The target is a bacterial Sel1 repeat family protein, or possibly one domain of it: MMNSFNEAIDPVLLCKVSCGDIPATVELGEIFYQQQRYGFATSLFRLASKQGDQKATERLADIDRLIYSHKTEQEG

The starting binder is a nanobody, numbered sequentially rather than by an antibody scheme: EVQLVESGGGLVQPGRSLTLSCAASGFTGSTFLMGWYRQAPGKQRELVAAIFGGNTAYADSVKGRFTISRDNAKNSIYLQMNSLRPEDTALYYCAALDFDELQWYWGQGTQVTVSS

Predicted starting complex, target first:
């Protein structure tokens, strides 16, 4: 699914993420999260969460709950 | 093991052009943010250009003069540097962020010297 083309990423946002800016990393993670691209979102949120970002930590938990719900139903 | 090897550096006159190449190996189909960074003596390493998917970004100091590109078939990225200035003199590094491992990988660097 990522594998499909997104809307273009704002070059300013990409530059900030490439420089390690935490708010920008969370912003890009949120964009992928809203697109239900949880693999990319998880990676970006983990980068930010390692630096103490609370929103990223909450989003990681949200993603974990979504994934576990689907796996639990499959194994049922 | 991921390895990045830069090439194409050298001594060039101001106003001239140079193309840097970065050959990547050891990647196993992961998605990467890749880019070129540079470090002049006594200065901190700084972003020059980044590429992720079809998206690119540039430092203000190089916009309009430098172009980053990617050849997925060769696992390579390139930096076309036009209108070179003495302040572009630096050791240029290729780097990649592996989103799956949360790991940055760095090349050894290739020197670019812009001088008469």
């Amino acid at each position: 699914m990522m594998n499909s083309f997104n809307e273009a990423i704002d070059p300013v946002l990409l530059c900030k993420v490439s420089c390690g800016d935490i708010p920008a990393t969370v912003e890009l993670g949120e964009i992928f999260y809203q697109q239900q691209r949880y693999g990319f979102a998880t990676s970006l949120f983990r980068l930010a969460s390692k630096q103490g970002d609370q929103k990223a930590t909450e989003r990681l938990a949200d993603i974990d709950r979504l994934i576990y719900s689907h796996k639990t139903e499959q194994e049922g | 093991e991921v390895q990045l090897v830069e090439s194409g550096g050298g001594l060039v006159q101001p106003g001239r052009s140079l193309t840097l190449s970065c050959a990547a190996s050891g990647f196993t189909g992961s998605t990467f943010l890749m880019g070129w960074y540079r470090q002049a003596p006594g200065k901190q390493r700084e972003l020059v250009a980044a590429i992720f998917g079809g998206n690119t970004a540039y430092a203000d100091s190089v916009k309009g003069r430098f172009t980053i590109s990617r050849d997925n078939a060769k696992n390579s990225i390139y930096l076309q540097m036009n209108s070179l200035r003495p302040e572009d003199t630096a050791l240029y590094y290729c780097a990649a962020l592996d989103f799956d491992e949360l790991q940055w990988y760095w090349g050894q660097g290739t020197q670019v010297t812009v001088s008469s």

The site is mostly helical. On one side, a target loop carrying Ile9 leads into a helix bearing Pro11, Leu14, Cys15, Ser18 and Cys19. On the other, the target's hydrophobic Phe40, Leu44 and Leu47 lie among polar Ser43 and positively charged Arg46 and Lys50. The nanobody's CDR2 loop and framework face the first patch, CDR3 faces the second, and CDR1 reaches both.

All structures and outcomes here come from a predictive model, so real binding may differ. Each candidate is built on the best design so far, the incumbent, and compared with it.

## Positions 31 and 97

Q: What does T31S/L97M do to the starting design?

A: Predicted binding is reduced. In the incumbent, Thr31 of CDR1 rests against target Phe40, and Leu97 of CDR3 against target Leu47. Serine gives up a methyl group, and methionine replaces a branched side chain with a more flexible one. Either could loosen the fit, but the candidate has no reliable modelled position in which to check. The start remains the incumbent.

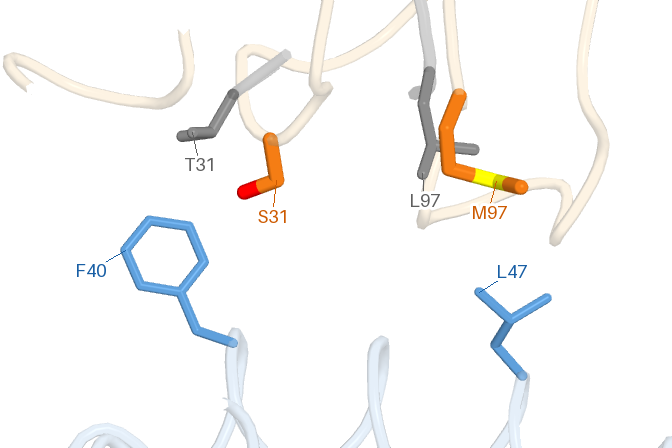
T31S/L97M beside target Phe40 and Leu47, with old side chains in gray, new ones in orange and target residues in blue. Each close-up shows one of several predicted models, with close polar atoms joined by dashes; the text counts only contacts that most of the models share.

## A change in each CDR

Q: How does T31Y/F52P/L102F fare?

A: It is a predicted loss and is dropped. Binder Phe52 normally nestles among the target's Ile9, Leu14 and Phe32, and proline removes its ring while constraining the backbone. New rings arrive at binder position 31, by target Phe40, and position 102, by target Ser43 and Arg46. The resulting complex is too uncertain to show which change matters.

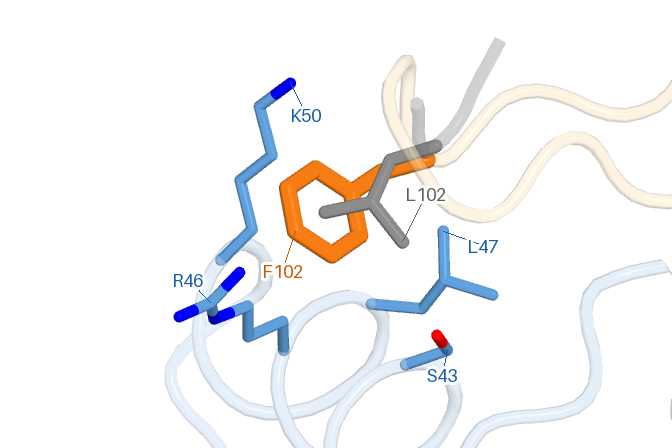
L102F with target Ser43, Arg46, Leu47 and Lys50.

## Lysine at 58 and a trimmed CDR3

Q: What follows from Y58K/F99L/L102A?

A: Predicted binding is improved. Binder Leu99 keeps phenylalanine's backbone hydrogen bond to target Ser43 and its contact with Ser43 and Leu44. Binder Ala102 meets target Leu47, whereas leucine lay against Ser43 and Arg46, and Lys58 gives up a faint touch on target Cys15.

Elsewhere, binder Asn55 gains contact with target Ala8 and a hydrogen bond to the backbone of Glu7. A slimmer CDR3 may let the nanobody settle better, though no substitution is tested alone. All three carry forward.

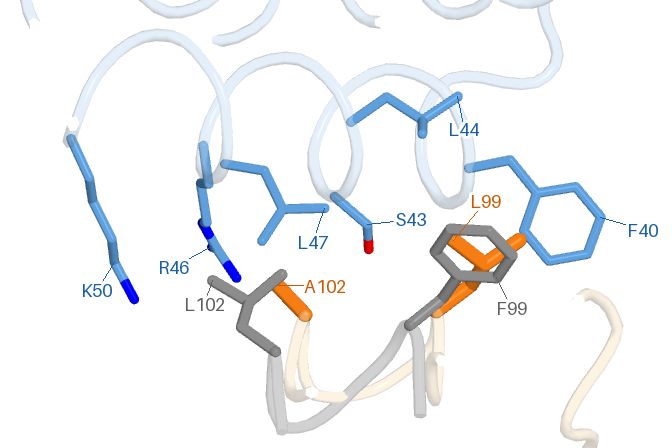
F99L/L102A among target Phe40, Ser43, Leu44, Arg46, Leu47 and Lys50.

## Positions 54 and 58

Q: What happens with G54S/K58Y, which puts the tyrosine back?

A: The pair brings a predicted gain and joins the incumbent. Binder Tyr58 again grazes target Cys15, while Ser54, like the glycine before it, has no lasting contact. Over in CDR3, the backbone of Asp100 gains a hydrogen bond to target Arg46. Serine might steady CDR2 by being less flexible than glycine, but the local contacts do not explain the result.

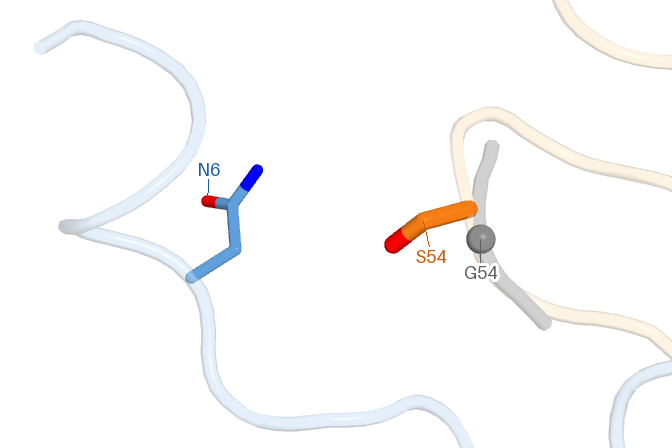
G54S shown with target Asn6.

## Positions 32, 58 and 100

Q: Where does F32L/Y58V/D100E land?

A: Below the incumbent, with reduced predicted binding. Binder Phe32 leans on target Phe40, a contact that leucine fails to hold, and binder Leu99 loses that ring too. Glu100 lacks the backbone hydrogen bond that Asp100 makes to target Arg46. Val58 still skims target Cys15, and binder Leu33 gains contact with target Ser18. The losses at Phe40 and Arg46 are both plausible causes.

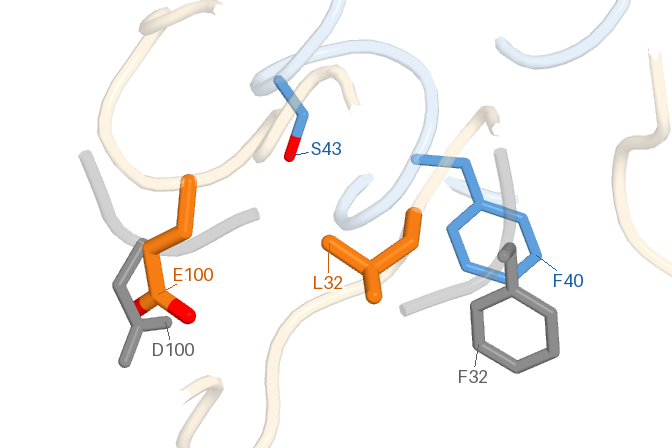
F32L/D100E alongside target Phe40 and Ser43.

## Phenylalanine at 56

Q: What is the effect of T56F alone?

A: A predicted loss, so threonine stays. Binder Thr56 only brushes target Pro11 and Leu14, and the larger ring does no more. Meanwhile, binder Ala57 loses contact with target Pro11, Leu99 with target Phe40, and Asp100 its hydrogen bond to target Arg46. The extra bulk seems to disturb the seating without burying useful surface.

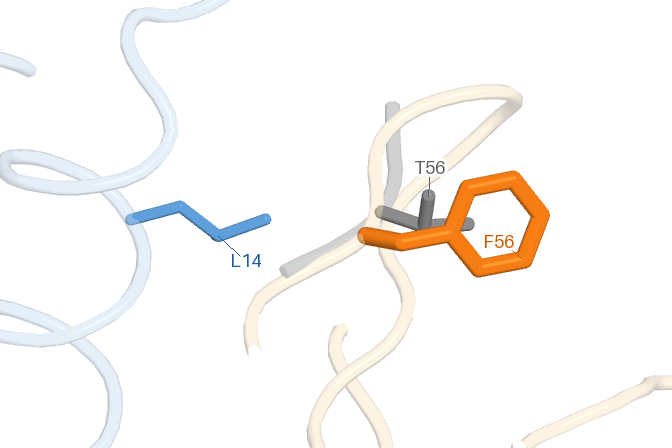
T56F near target Leu14.

## Methionine at 57

Q: One residue along, how does A57M compare?

A: Predicted binding is sharply reduced, and alanine is retained. The methyl group of binder Ala57 sits against target Pro11 and Leu14. Methionine suits these hydrophobic neighbours chemically, so its length is the likely problem. That remains an inference, since the model cannot place this candidate with confidence.

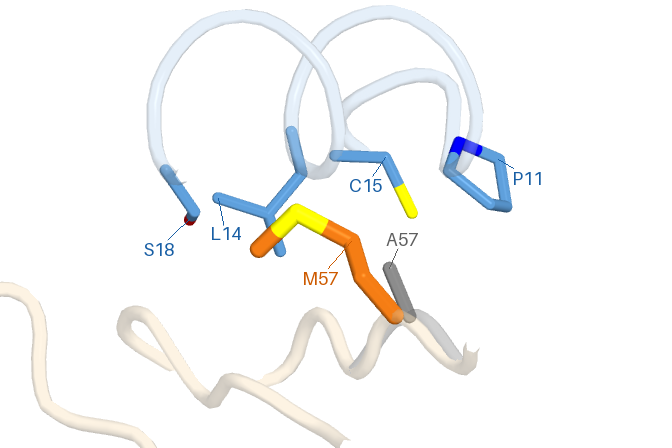
A57M laid onto the earlier design's pose, with target Pro11, Leu14, Cys15 and Ser18.

## Charged side chains at 55, 100 and 101

Q: What comes of N55R/D100E/E101D?

A: A large predicted loss, leaving the incumbent in place. Binder Arg55 preserves asparagine's hydrogen bond to the backbone of target Ile9, though it now lies against Glu7 instead of Ile9.

In CDR3, the backbone hydrogen bonds from position 100 to target Arg46, and from 101 and 102 to target Lys50, disappear. Binder Ala102 also leaves Arg46, while Leu99 picks up target Leu44. The acidic swaps conserve charge but may reshape the loop, although their effect cannot be separated from the arginine's.

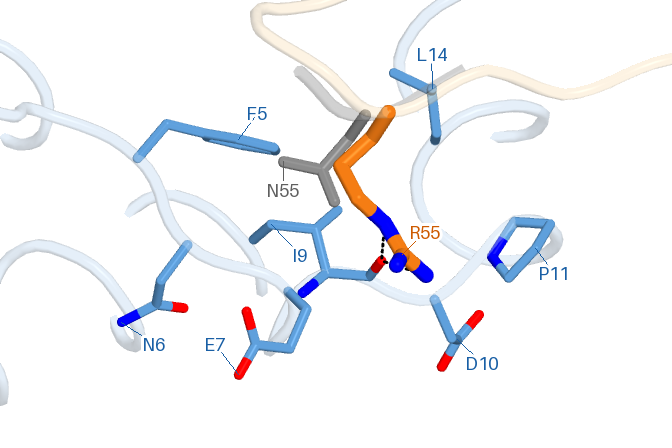
N55R with target residues including Glu7, Ile9, Pro11 and Leu14.

## Positions 99, 102 and 104

Q: How does the design respond to L99F/A102L/W104F?

A: Predicted binding is greatly reduced, and none of the three is kept. Two substitutions restore starting residues, at 99 by target Phe40 and Ser43, and at 102 by target Arg46, Leu47 and Lys50. The third shrinks binder Trp104, which lightly touches target Ser18 and Leu47. Crowding at 102 or lost support for CDR3 from the tryptophan could be responsible, but no dependable complex emerges.

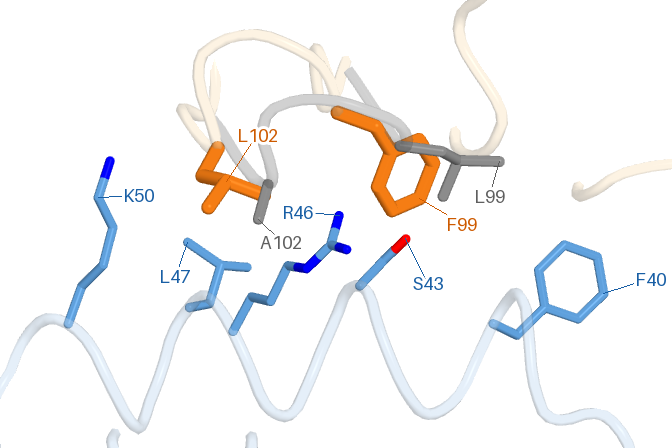
L99F/A102L beside target Phe40, Ser43, Arg46, Leu47 and Lys50.

## Positions 57 and 97

Q: What about the combination A57M/L97F?

A: It gives a steep predicted loss and is set aside. Both substitutions enlarge side chains already in contact: binder Ala57 with target Pro11 and Leu14, and Leu97 with target Leu47. The candidate's placement is uncertain. Since A57M is very costly alone, this says little about phenylalanine at 97.

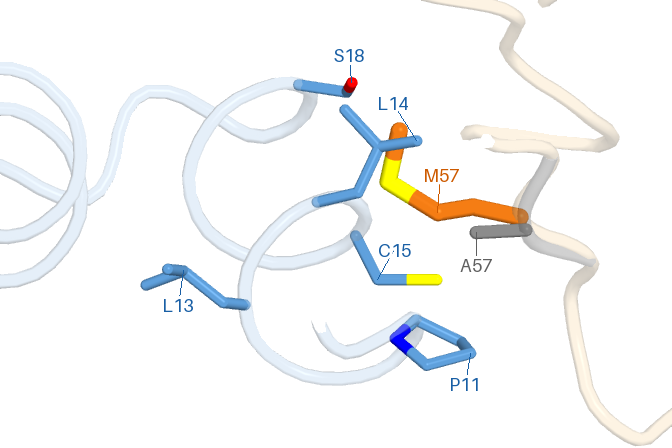
A57M superimposed on the earlier design's pose, with target Pro11, Leu13, Leu14, Cys15 and Ser18.

## Aspartate at 32, tryptophan at 56

Q: Which way does F32D/T56W move the prediction?

A: Far downward, a large predicted loss that leaves the incumbent standing. Binder Asp32 scarcely reaches target Phe40, and a carboxylate is a poor partner for that hydrophobic ring. Trp56, for all its size, stays at the fringe of target Pro11 and Leu14. Binder Trp104 gains contact with target Ser18, while binder Leu47 loses target Cys19. Either substitution could contribute.

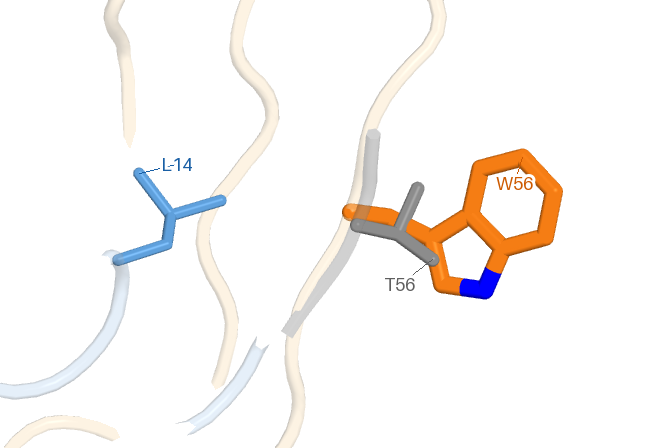
T56W next to target Leu14.

## Phenylalanine at 99

Q: What does L99F do by itself?

A: Predicted binding is improved, making this the new incumbent. Both residues contact target Phe40 and Ser43 and hydrogen-bond to Ser43 through their backbone. With the partners unchanged, the broader aromatic ring probably fills the space beside Phe40 better. The loss with L99F/A102L/W104F therefore points to the other two substitutions, or to how the three combine.

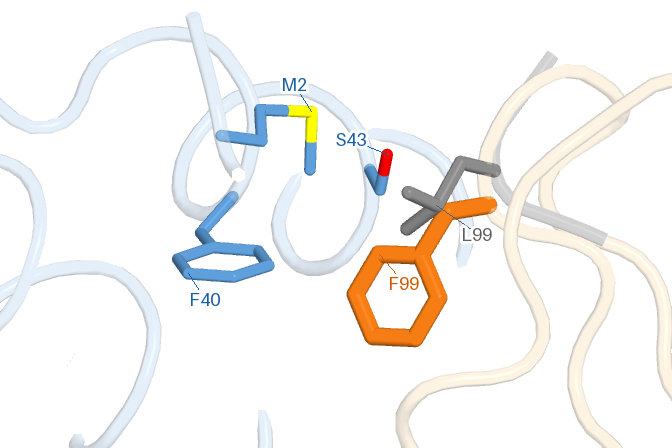
L99F with target Met2, Phe40 and Ser43.

## Leucine at 57, proline at 99

Q: How does A57L/F99P turn out?

A: It is rejected with a large predicted loss. Binder Leu57 reaches target Ile9 as well as Pro11 and Leu14, but the whole nanobody shifts. Pro99, lacking both an aromatic ring and a backbone NH, loses target Phe40 and the hydrogen bond to Ser43.

Binder Tyr37 also loses its hydrogen bond to target Ser18, and binder Leu47 slides from target Cys15 and Ser18 to Pro11 and Leu14. New contacts at one position can come with a poorer arrangement overall.

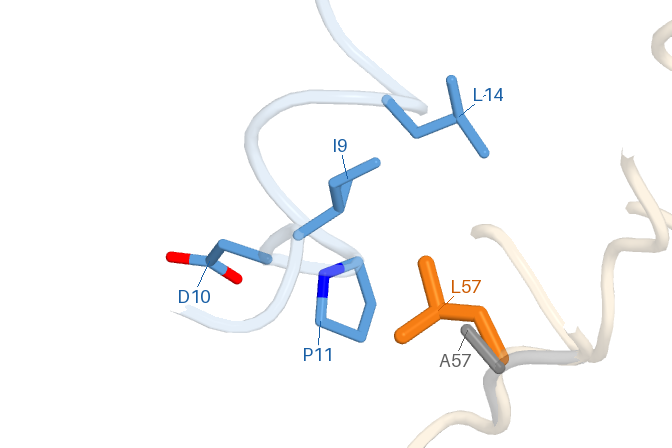
A57L with target Ile9, Asp10, Pro11 and Leu14, the old binder laid onto the new pose.

## Serine at 102

Q: What does adding a hydroxyl through A102S do?

A: Predicted binding is essentially unchanged, so alanine stays. Binder Ser102 keeps the contact with target Arg46 and the backbone hydrogen bond to Lys50. Where alanine simply rests against target Ser43, serine hydrogen-bonds to its backbone. That bond may only repay the cost of taking the hydroxyl out of water.

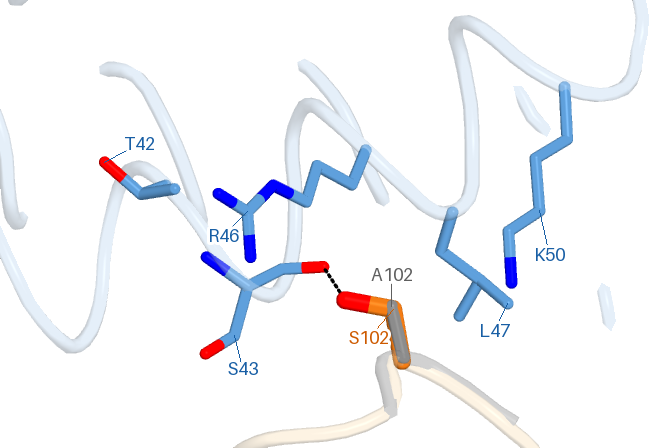
A102S among target Thr42, Ser43, Arg46, Leu47 and Lys50.

## Positions 58, 99 and 102

Q: What results from Y58R/F99G/A102F?

A: Predicted binding is heavily reduced, and the incumbent holds. Glycine removes the side chain that meets target Phe40, phenylalanine adds bulk where alanine fits against target Ser43 and Arg46, and arginine puts a charge near target Cys15. A gap at 99 and crowding at 102 would fit earlier results, but the model finds no convincing arrangement to confirm either.

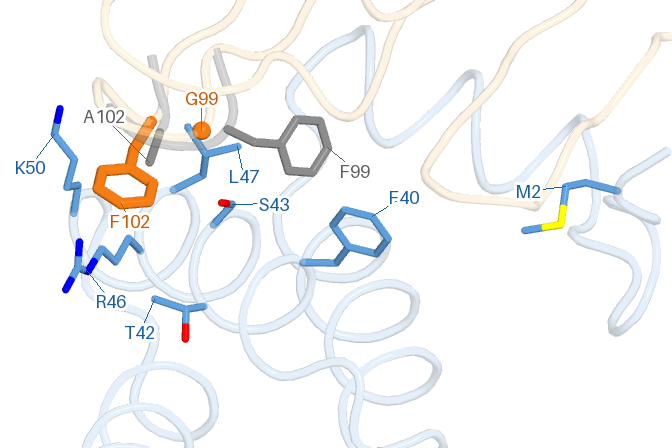
F99G/A102F with target residues including Phe40, Ser43, Arg46 and Lys50.

## Histidine at 32, valine at 58

Q: How does F32H/Y58V measure up?

A: Predicted binding is about level, and the incumbent is kept. Binder His32 maintains the contact with target Phe40, while Val58 touches target Cys15 as lightly as tyrosine does. Binder Ala50 gains contact with target Leu14, and Trp104 with target Leu47. Since histidine holds Phe40 where leucine and aspartate do not, a flat ring may be what position 32 needs.

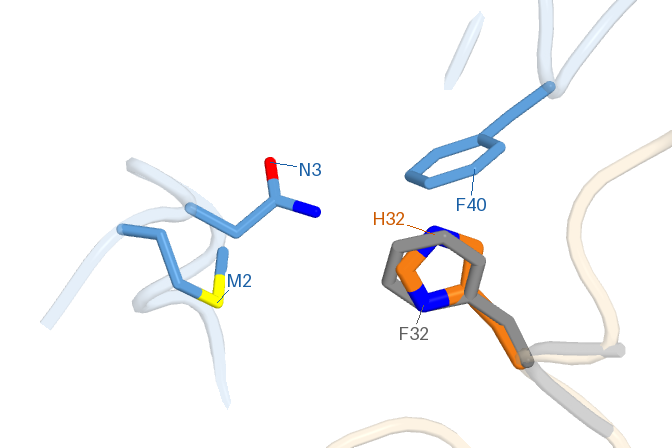
F32H beside target Met2, Asn3 and Phe40.

## The best design and what the target wants

The best design overall is the L99F candidate: EVQLVESGGGLVQPGRSLTLSCAASGFTGSTFLMGWYRQAPGKQRELVAAIFGSNTAYADSVKGRFTISRDNAKNSIYLQMNSLRPEDTALYYCAALDFDEAQWYWGQGTQVTVSS

With Tyr58 and Phe99 both restored, it differs from the start only by G54S/L102A. Its predicted binding is greatly improved and its interface is modelled with confidence, though neither substitution is tested in isolation.

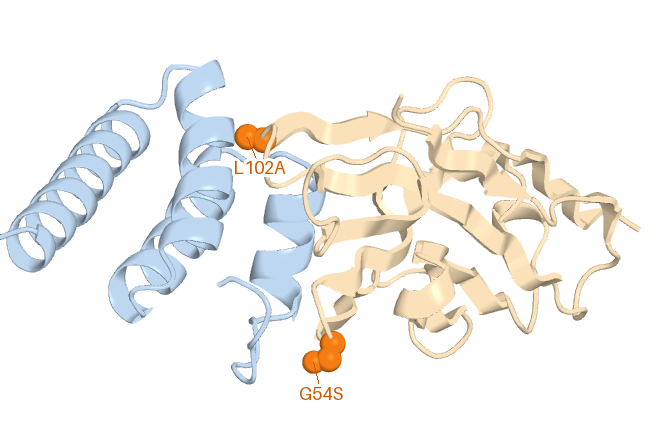
The whole final complex, with the target in pale blue, the binder in pale orange and the G54S/L102A side chains as orange spheres.

Around target Ile9, Pro11 and Leu14, the predictions favor a close hydrophobic fit, with the binder's aromatic Phe52 and very small Ala57, while Asn55 hydrogen-bonds to the backbone of Ile9. The framework takes part too, although it is never varied: binder Tyr37 hydrogen-bonds to the backbone of target Ser18, and binder Leu47 covers target Cys15, Ser18 and Cys19.

Along the other patch, they favor rings at binder positions 32 and 99 against target Phe40, with Leu97 on target Leu47. A small residue at 102, alanine or serine, appears to let the CDR3 backbone lie close enough to hydrogen-bond with target Arg46 and Lys50, and Asp100 and Glu101 are best left in place.

The predictions argue most directly against bulk at binder positions 56 and 57. Evidence from combined substitutions also warns against large residues at 102, proline at 52 or 99, glycine at 99, and losing the ring at 32.